Fitting a minibinder to a TusA family sulfurtransferase

How can a small helical protein cover a greasy patch while accommodating the charged side chains beside it? That is the problem posed by this site on a TusA family sulfurtransferase from Ursidibacter, where leucines, isoleucines and a proline share a surface with lysine, arginine and aspartate.

Target sequence: MDYQLDLTAYSCPLPLLITKRAIQQLNKGDCLLLKVSPYIIFSDFELLCQQQGDLSITQKANNKYEWLINKN

Starting binder: DKEALKEAIEEILEELRKYSPDSTEEEYEQIAEFLFDEAEQAGGDAKKAVEILEDAVEIILLGLSASAKLAVALYKLVEKYEKRVN

This is the structural model for those sequences.
Amino acid sequence: MDYQLDLTAYSCPLPLLITKRAIQQLNKGDCLLLKVSPYIIFSDFELLCQQQGDLSITQKANNKYEWLINKN
Amino acid sequence: DKEALKEAIEEILEELRKYSPDSTEEEYEQIAEFLFDEAEQAGGDAKKAVEILEDAVEIILLGLSASAKLAVALYKLVEKYEKRVN
Repeated sequence: MDYQLDLTAYSCPLPLLITKRAIQQLNKGDCLLLKVSPYIIFSDFELLCQQQGDLSITQKANNKYEWLINKN
Repeated sequence: DKEALKEAIEEILEELRKYSPDSTEEEYEQIAEFLFDEAEQAGGDAKKAVEILEDAVEIILLGLSASAKLAVALYKLVEKYEKRVN
């Protein structure tokens, strides 16, 4: 299933905390779209995905402030 | 049990205020509510609640690019909570 999470209203560390909760609920084949503020750090979310395992994260080519997490 | 959890979260927020003084009280309240809701998912299992709180602290420290001093302080607060509920 495809999910969407708007993080633009939140300040650090809330975007990471909220994302951590969301990715724990993902099942194999699910996709989570993050909408992020310019000040949110991509590498922090890469580390979060690495800790969880079986997750990939990419920035969309057409909008660098939309990040896709796929549960493998 | 809920009283101990609430006290632990308040102590964590006090340490965060020392290192992030520019955050609004609303932002701290959102963090507190998030932590409380996450730990309550343990359903009264103190070991699970401690694990949840530890995981959240790790993410907080990552998101703030926190100093070693803040990291030590926050993990000590989680340890204090663990001793109180075990």

However plausible they seem, all structures and binding effects here are computed predictions, not measurements. Each candidate is made from the best design so far.

Q: The starting design has no reliably modelled placement on the target, so its contacts are unknown. If I introduce I31W/F34L/E38W into its second helix, does predicted binding go down?

A: Yes, it drops. This candidate also lacks a reliable placement, so no contacts explain the loss. The starting design stays.

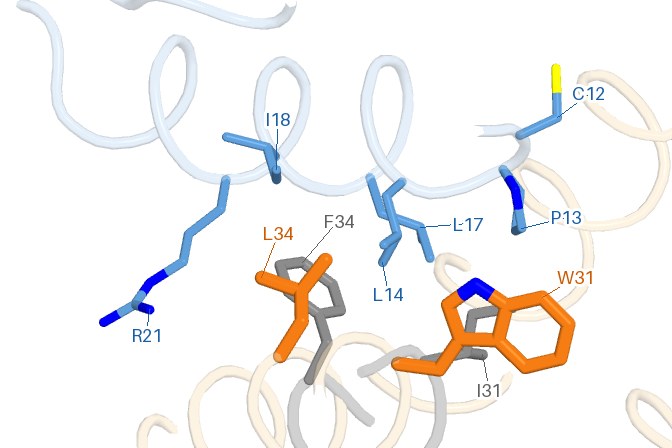
Binder mutations F34L and I31W near target Pro13, Leu14, Leu17 and Arg21, with old side chains gray, new ones orange and target residues blue. The close-ups each come from a single predicted structure, whose polar contacts are dashed; the discussion ignores those that don't recur across predictions.

Q: Binder Asp1 and Ser65 lie in loops and Leu62 in the third helix, all without known contacts. Will D1S/L62I/S65R let the binder engage the target more strongly?

A: Yes, more strongly in the model, and all three mutations are kept. The binder now takes a defined position. Its Arg65 forms a salt bridge with target Asp44, its Ile62 grazes target Leu16 and Asp44, and its Ser1 makes no lasting contact. The charge pair probably helps locate the binder, though its effect is not isolated.

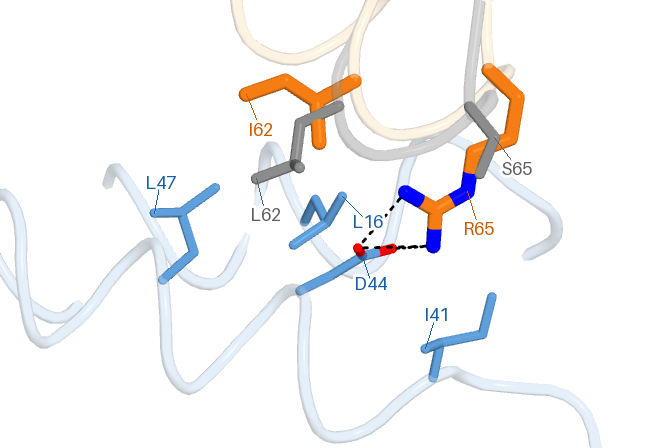
L62I and S65R beside target Leu16, Ile41, Asp44 and Leu47.

Q: Binder Phe34 rests against target Leu17, Ile18 and Arg21, while binder Ala56, in the third helix, just reaches that leucine. How does F34W/A56V compare with the best design so far?

A: It falls far short in predicted affinity and has no dependable placement. Tryptophan may be too bulky for the phenylalanine's space, although valine could contribute.

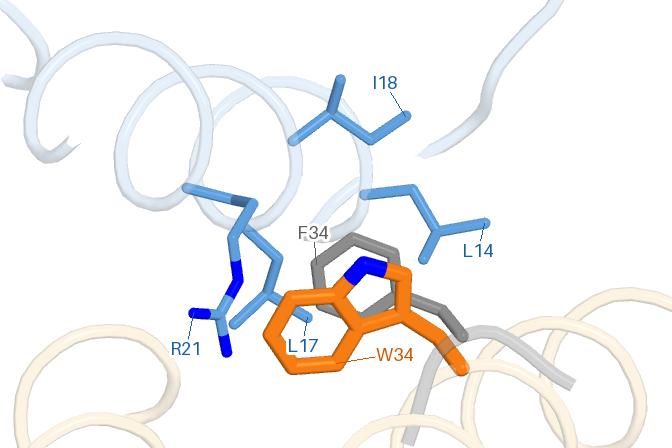
F34W beside target Leu14, Leu17, Ile18 and Arg21.

Q: Binder Ala56 brushes target Leu17, and binder Arg65 pairs with target Asp44. So if I introduce A56L/R65S, does predicted binding go down?

A: Yes, it drops, and the binder's position becomes uncertain. Serine is too short and lacks the charge to replace arginine, a plausible cause that cannot be separated from A56L.

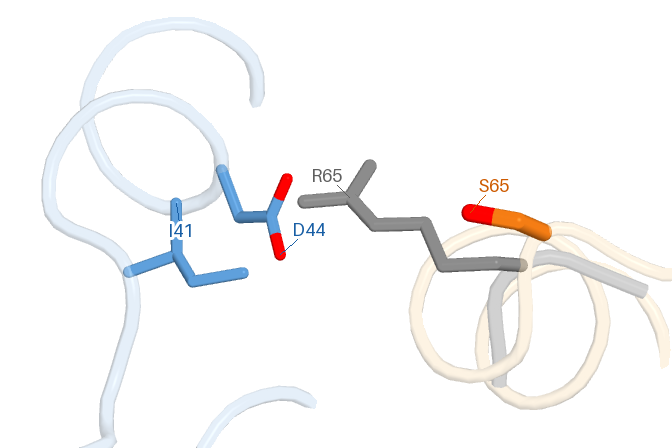
R65S, laid onto the earlier design's pose, near target Ile41 and Asp44.

Q: Binder Ile31 sits against target Pro13 and Leu14. Will I31Y let the binder engage the target more strongly?

A: No, far less strongly by prediction, and no clear binding arrangement remains. A long ring with a polar tip probably fits poorly where a compact hydrocarbon meets these nonpolar residues.

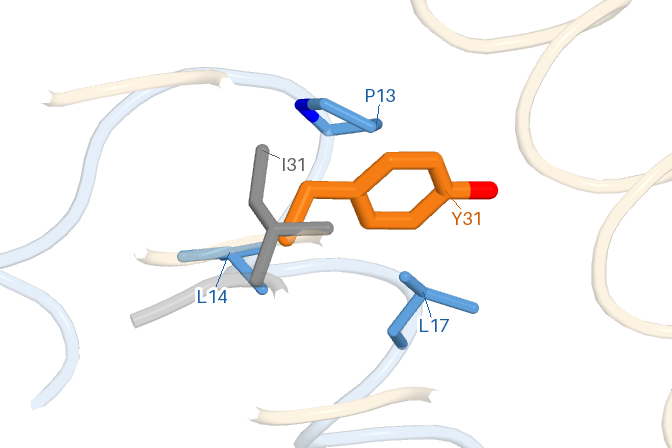
I31Y beside target Pro13, Leu14 and Leu17.

Q: R65F replaces the binder arginine that pairs with target Asp44. How does this candidate compare in affinity?

A: It is predicted to fall short of the best design so far and cannot be placed reliably. Phenylalanine offers an aspartate no complementary charge, so this single mutation supports a role for the salt bridge.

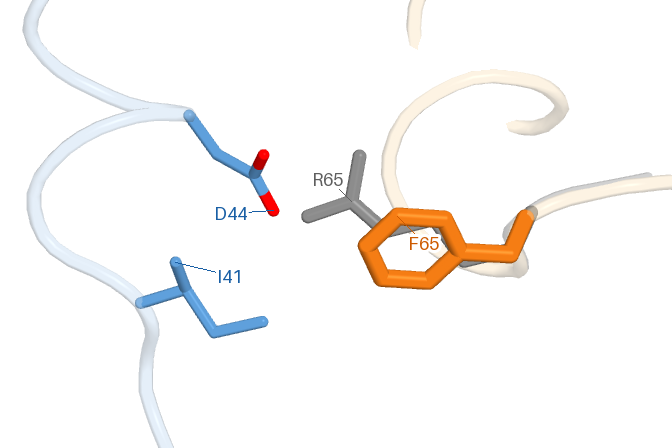
R65F near target Ile41 and Asp44.

Q: Binder Phe34 covers target Leu17, Ile18 and Arg21. In the third helix, binder Ile59 meets target Leu16, Leu17 and Lys20, and binder Gly63 skims target Cys12, Pro13 and Leu16. If I introduce F34Y/I59L/G63V, does predicted binding go down?

A: Yes, it drops sharply, leaving no trustworthy placement. An added hydroxyl, altered branching or crowding at the glycine could each disturb the fit.

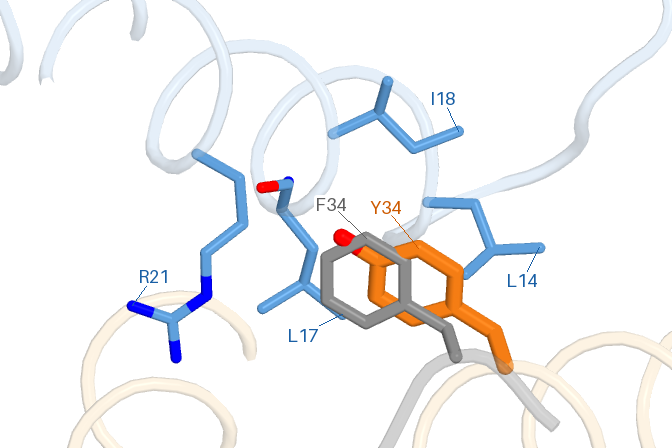
F34Y beside target Leu14, Leu17, Ile18 and Arg21.

Q: Binder Asp37, in the second helix, has no consistent target contact. Will D37E let the binder engage more strongly?

A: Yes, predicted binding strengthens, and the mutation is kept. Binder Glu37 forms a salt bridge with target Arg21, presumably because one extra methylene brings the same charge within reach.

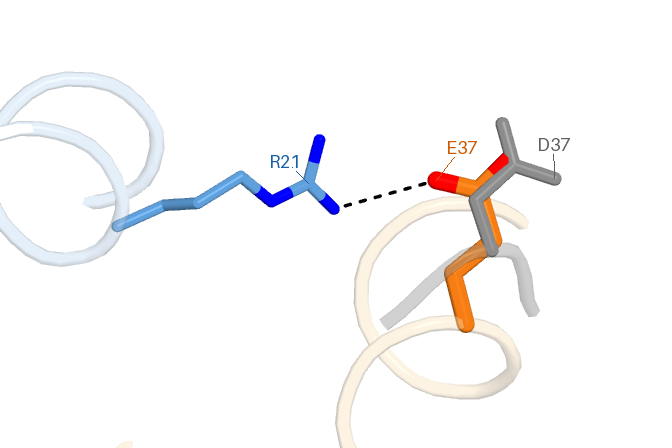
D37E beside target Arg21.

Q: Binder Ser23, in a loop, has no regular partner, while binder Ile59 now lies against target Leu16, Leu17, Lys20 and Leu48. How does S23L/I59V compare with the best design so far?

A: It outperforms that design in predicted affinity, and both mutations carry forward. Binder Leu23 lightly touches target Cys12, and binder Val59 keeps the isoleucine's partners except target Leu48. The smaller side chain may seat more easily, but the contacts do not clearly explain the gain.

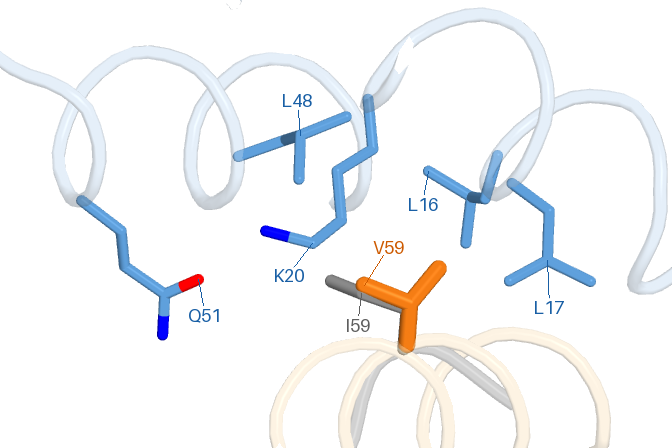
I59V among target Leu16, Leu17, Lys20 and Leu48.

Q: Binder Glu11, in the first helix, has no persistent target contact. Binder Gln30, in the second, leans on target Leu14, and binder Val59 on target Leu16, Leu17 and Lys20. If I introduce E11K/Q30M/V59I, does predicted binding go down?

A: Yes, it drops steeply. Binder Lys11 remains unengaged, Ile59 keeps the valine's partners, and Met30 adds target Tyr10. The backbone of binder Phe34 even gains a hydrogen bond to target Arg21, and binder Asp55 a salt bridge to target Lys20. These contacts do not explain the loss, a reminder that more contacts need not mean a better design.

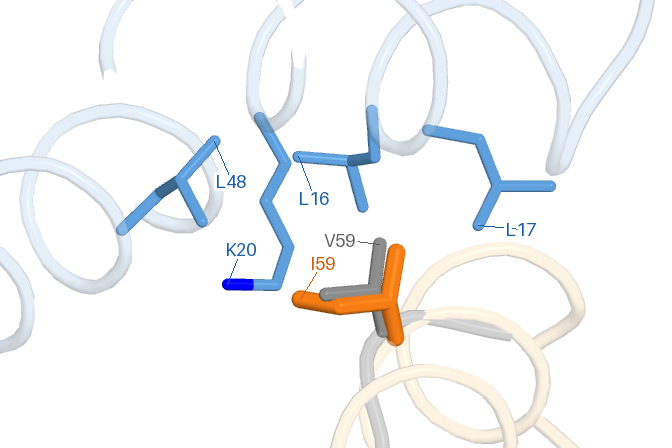
V59I among target Leu16, Leu17, Lys20 and Leu48.

Q: Binder Ala56 makes only glancing contact with target Leu17 and Lys20. Will A56Y let the binder engage more strongly?

A: Yes, far more strongly in the model, and the mutation is kept. Binder Tyr56 lies against target Leu17, Lys20 and Arg21, probably covering the leucine and the hydrocarbon stems of the two basic residues. The gain comes even though binder Glu37 loses its salt bridge to target Arg21 and binder Ile62 loses contact with target Leu16.

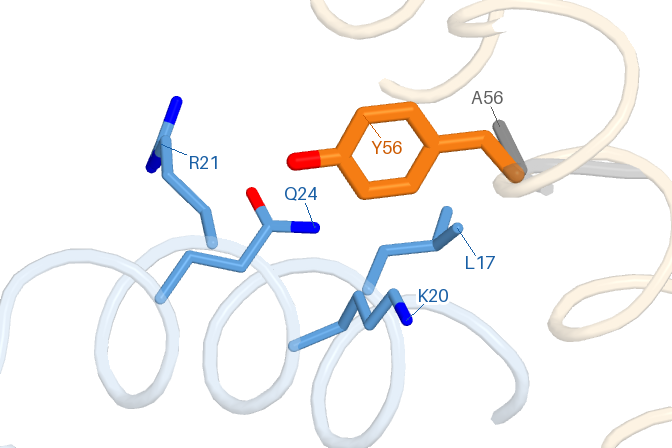
A56Y beside target Leu17, Lys20, Arg21 and Gln24.

Q: The binder's own Leu16, in its first helix, makes no sustained contact with the target. How does L16I compare with the best design so far?

A: It matches closely in predicted affinity and is not adopted. Isoleucine finds no target partner either, as suits a mild change away from the interface.

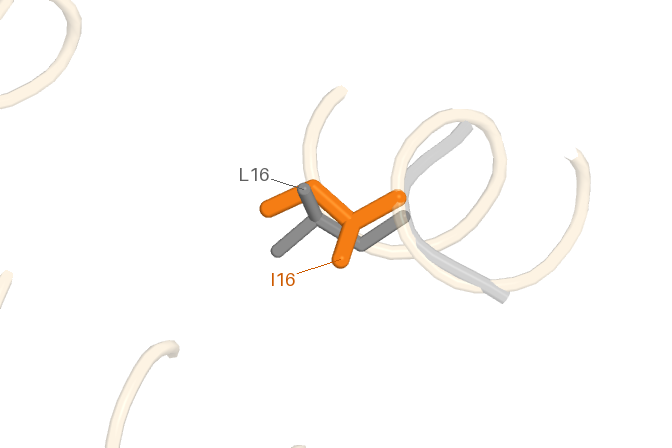
Binder mutation L16I, with no target residue close enough to draw.

Q: Binder Ile31 meets target Pro13 and Leu14, binder Phe34 meets target Leu17, Ile18 and Arg21, and binder Glu58 grazes target Gln51. If I introduce I31Y/F34Y/E58P, does predicted binding go down?

A: Yes, it drops greatly, and the placement becomes unreliable. I31Y is already unfavorable alone in an earlier design, and proline may also distort the third helix.

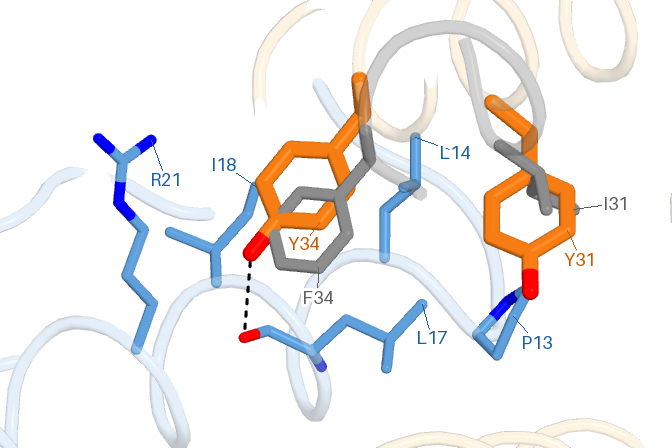
F34Y and I31Y near target Pro13, Leu14, Leu17, Ile18 and Arg21.

Q: Binder Gln30 rests on target Leu14, and binder Ile60, in the third helix, on target Pro13 and Leu17. Will Q30M/I60V let the binder engage more strongly?

A: No, less strongly by prediction. Binder Met30 touches target Tyr10 and Leu14, while binder Val60 keeps the isoleucine's partners. Valine may fill the space less fully, but either mutation could be responsible.

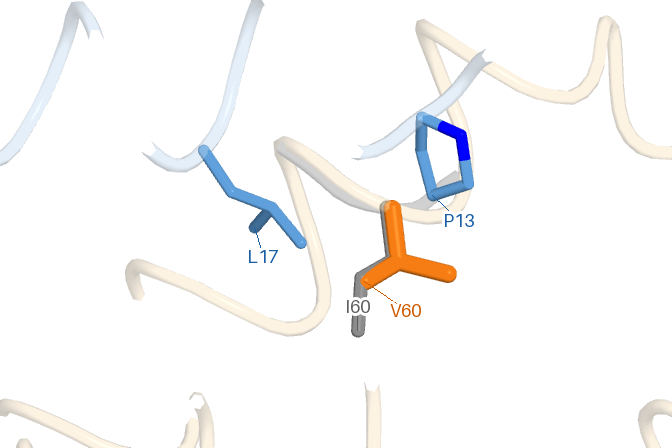
I60V beside target Pro13 and Leu17.

Q: How does Q30M alone, replacing the binder glutamine on target Leu14, compare with the best design so far?

A: It falls short in predicted affinity, although methionine retains target Leu14 and adds target Tyr10. The contacts leave this unexplained, but a polar amide may suit the position better.

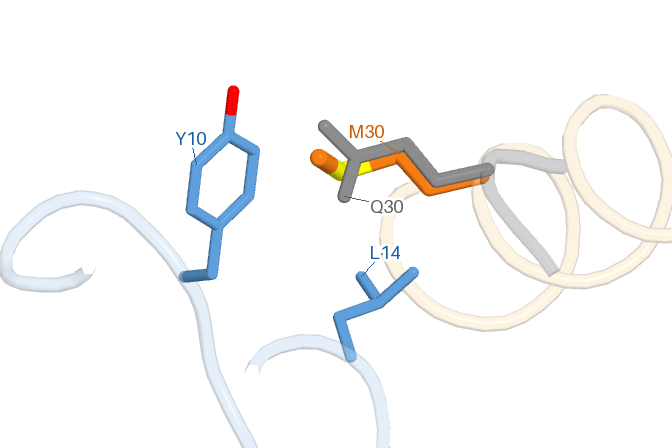
Q30M beside target Tyr10 and Leu14.

Q: Binder Glu26, in the second helix, has no stable target partner, while binder Phe34 spans target Leu17, Ile18 and Arg21. If I introduce E26K/F34I, does predicted binding go down?

A: No, it holds about steady, and the best design so far stays. Binder Lys26 remains unengaged, and binder Ile34 keeps only target Arg21. New contacts may compensate: binder Glu27 meets target Leu14, binder Ile31 reaches target Leu17, and binder Glu37 regains its salt bridge to target Arg21.

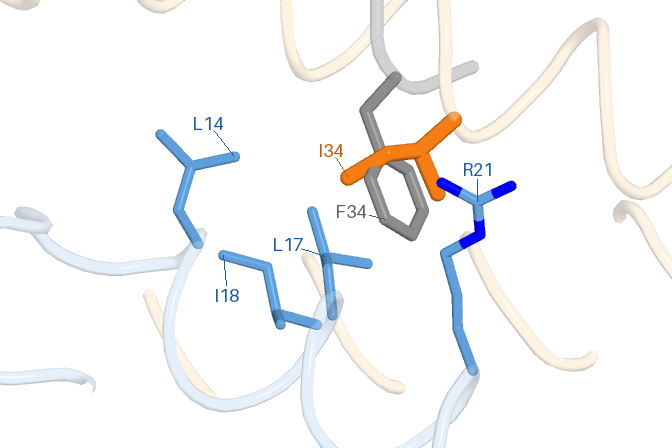
F34I near target Leu14, Leu17, Ile18 and Arg21.

Q: Binder Gln30 contacts target Leu14, binder Ile60 target Pro13 and Leu17, and binder Ile62 target Asp44. Will Q30M/I60W/I62N let the binder engage more strongly?

A: No, modelled binding is much weaker. Binder Met30 again adds target Tyr10, binder Trp60 keeps only target Pro13, and binder Asn62 meets target Leu47. Binder Val59 gains target Leu48, while binder Leu64 loses target Pro13. The bulky tryptophan may upset how the third helix sits, though its share is uncertain.

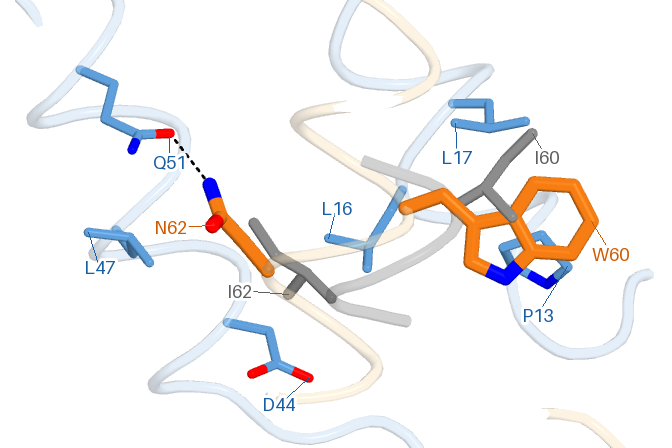
I62N and I60W near target Pro13, Leu17, Asp44 and Leu47.

Q: Binder Phe34 covers target Leu17, Ile18 and Arg21, and binder Glu38 lies against that arginine in a salt bridge. Binder Gly63 skims target Cys12, Pro13 and Leu16. How does F34W/E38Y/G63I compare with the best design so far?

A: It falls far short in predicted affinity, and the binder shifts. Its Trp34 moves onto target Cys12 and Pro13, hydrogen bonding to the cysteine's backbone. Its Tyr38 has no lasting partner, and its Ile63 presses on the glycine's former neighbors. Binder Asp55 and Glu58 reach target Lys20, but binder Glu27, Gln30 and Ile31 lose target Ser11, Leu14 and Pro13, respectively. Added bulk and a lost charge pair probably combine to displace the second helix.

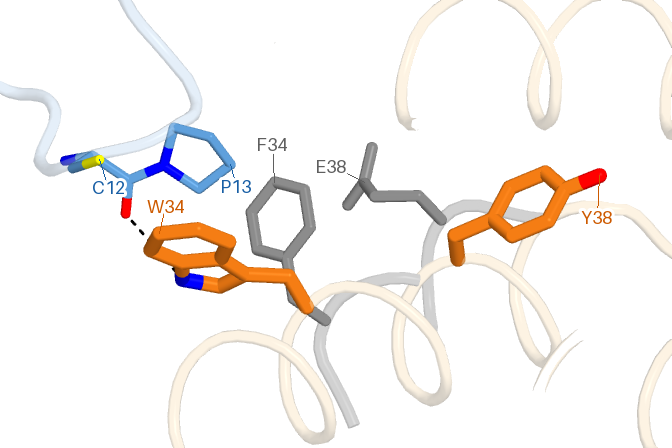
F34W and E38Y with target Cys12 and Pro13, the old binder laid onto the new pose.

Q: Binder Arg65 pairs with target Asp44. So if I introduce R65K, does predicted binding go down?

A: No, it holds about steady, and arginine stays. Lysine forms the same salt bridge, suggesting that a positive charge on a long side chain is what matters.

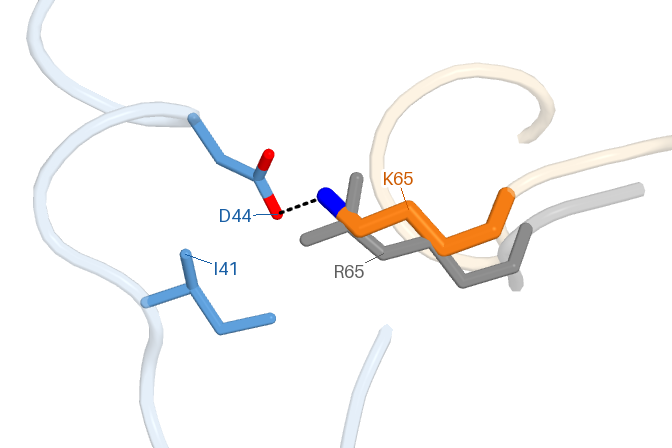
R65K near target Ile41 and Asp44.

The best design overall carries D1S/S23L/D37E/A56Y/I59V/L62I/S65R. It is predicted to bind far better than the start, with a confidently modelled interface.

Final binder: SKEALKEAIEEILEELRKYSPDLTEEEYEQIAEFLFEEAEQAGGDAKKAVEILEDYVEVILIGLRASAKLAVALYKLVEKYEKRVN

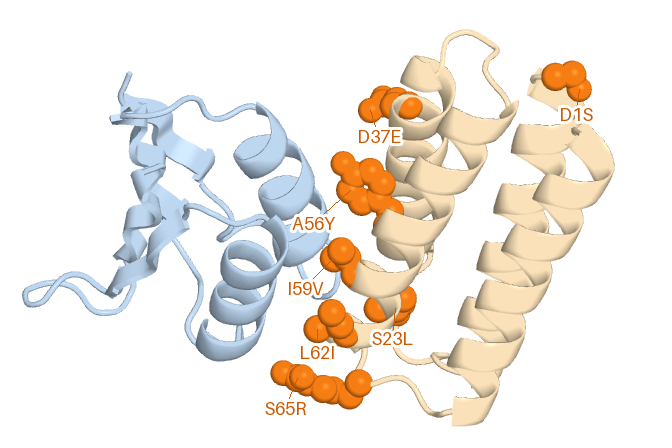
The whole final complex, with the target pale blue, the binder pale orange and side chains that differ from the start as orange spheres.

The predictions favor a binder that covers the target's nonpolar patch with two helices. Binder Ile31, Val59, Ile60 and Leu64 supply aliphatic side chains for target Pro13, Leu14, Leu16 and Leu17. Binder Phe34 covers target Leu17, Ile18 and Arg21, though isoleucine is tolerated there alongside E26K. Tyrosine at binder position 56, against target Leu17, Lys20 and Arg21, gives the clearest predicted gain from one mutation.

Around that patch, the predictions favor arginine or lysine at binder position 65 for target Asp44, with binder Ile62 alongside, and glutamine over methionine at position 30. Binder Glu38 pairs with target Arg21, and binder Glu27 hydrogen bonds to target Ser11. The predictions argue against tyrosine at binder position 31 and against removing the charge at 65. They also disfavor tryptophan or tyrosine at 34, tryptophan at 60, aromatics at 38, branched side chains at 63 and proline at 58, though these warnings rest only on combined mutations.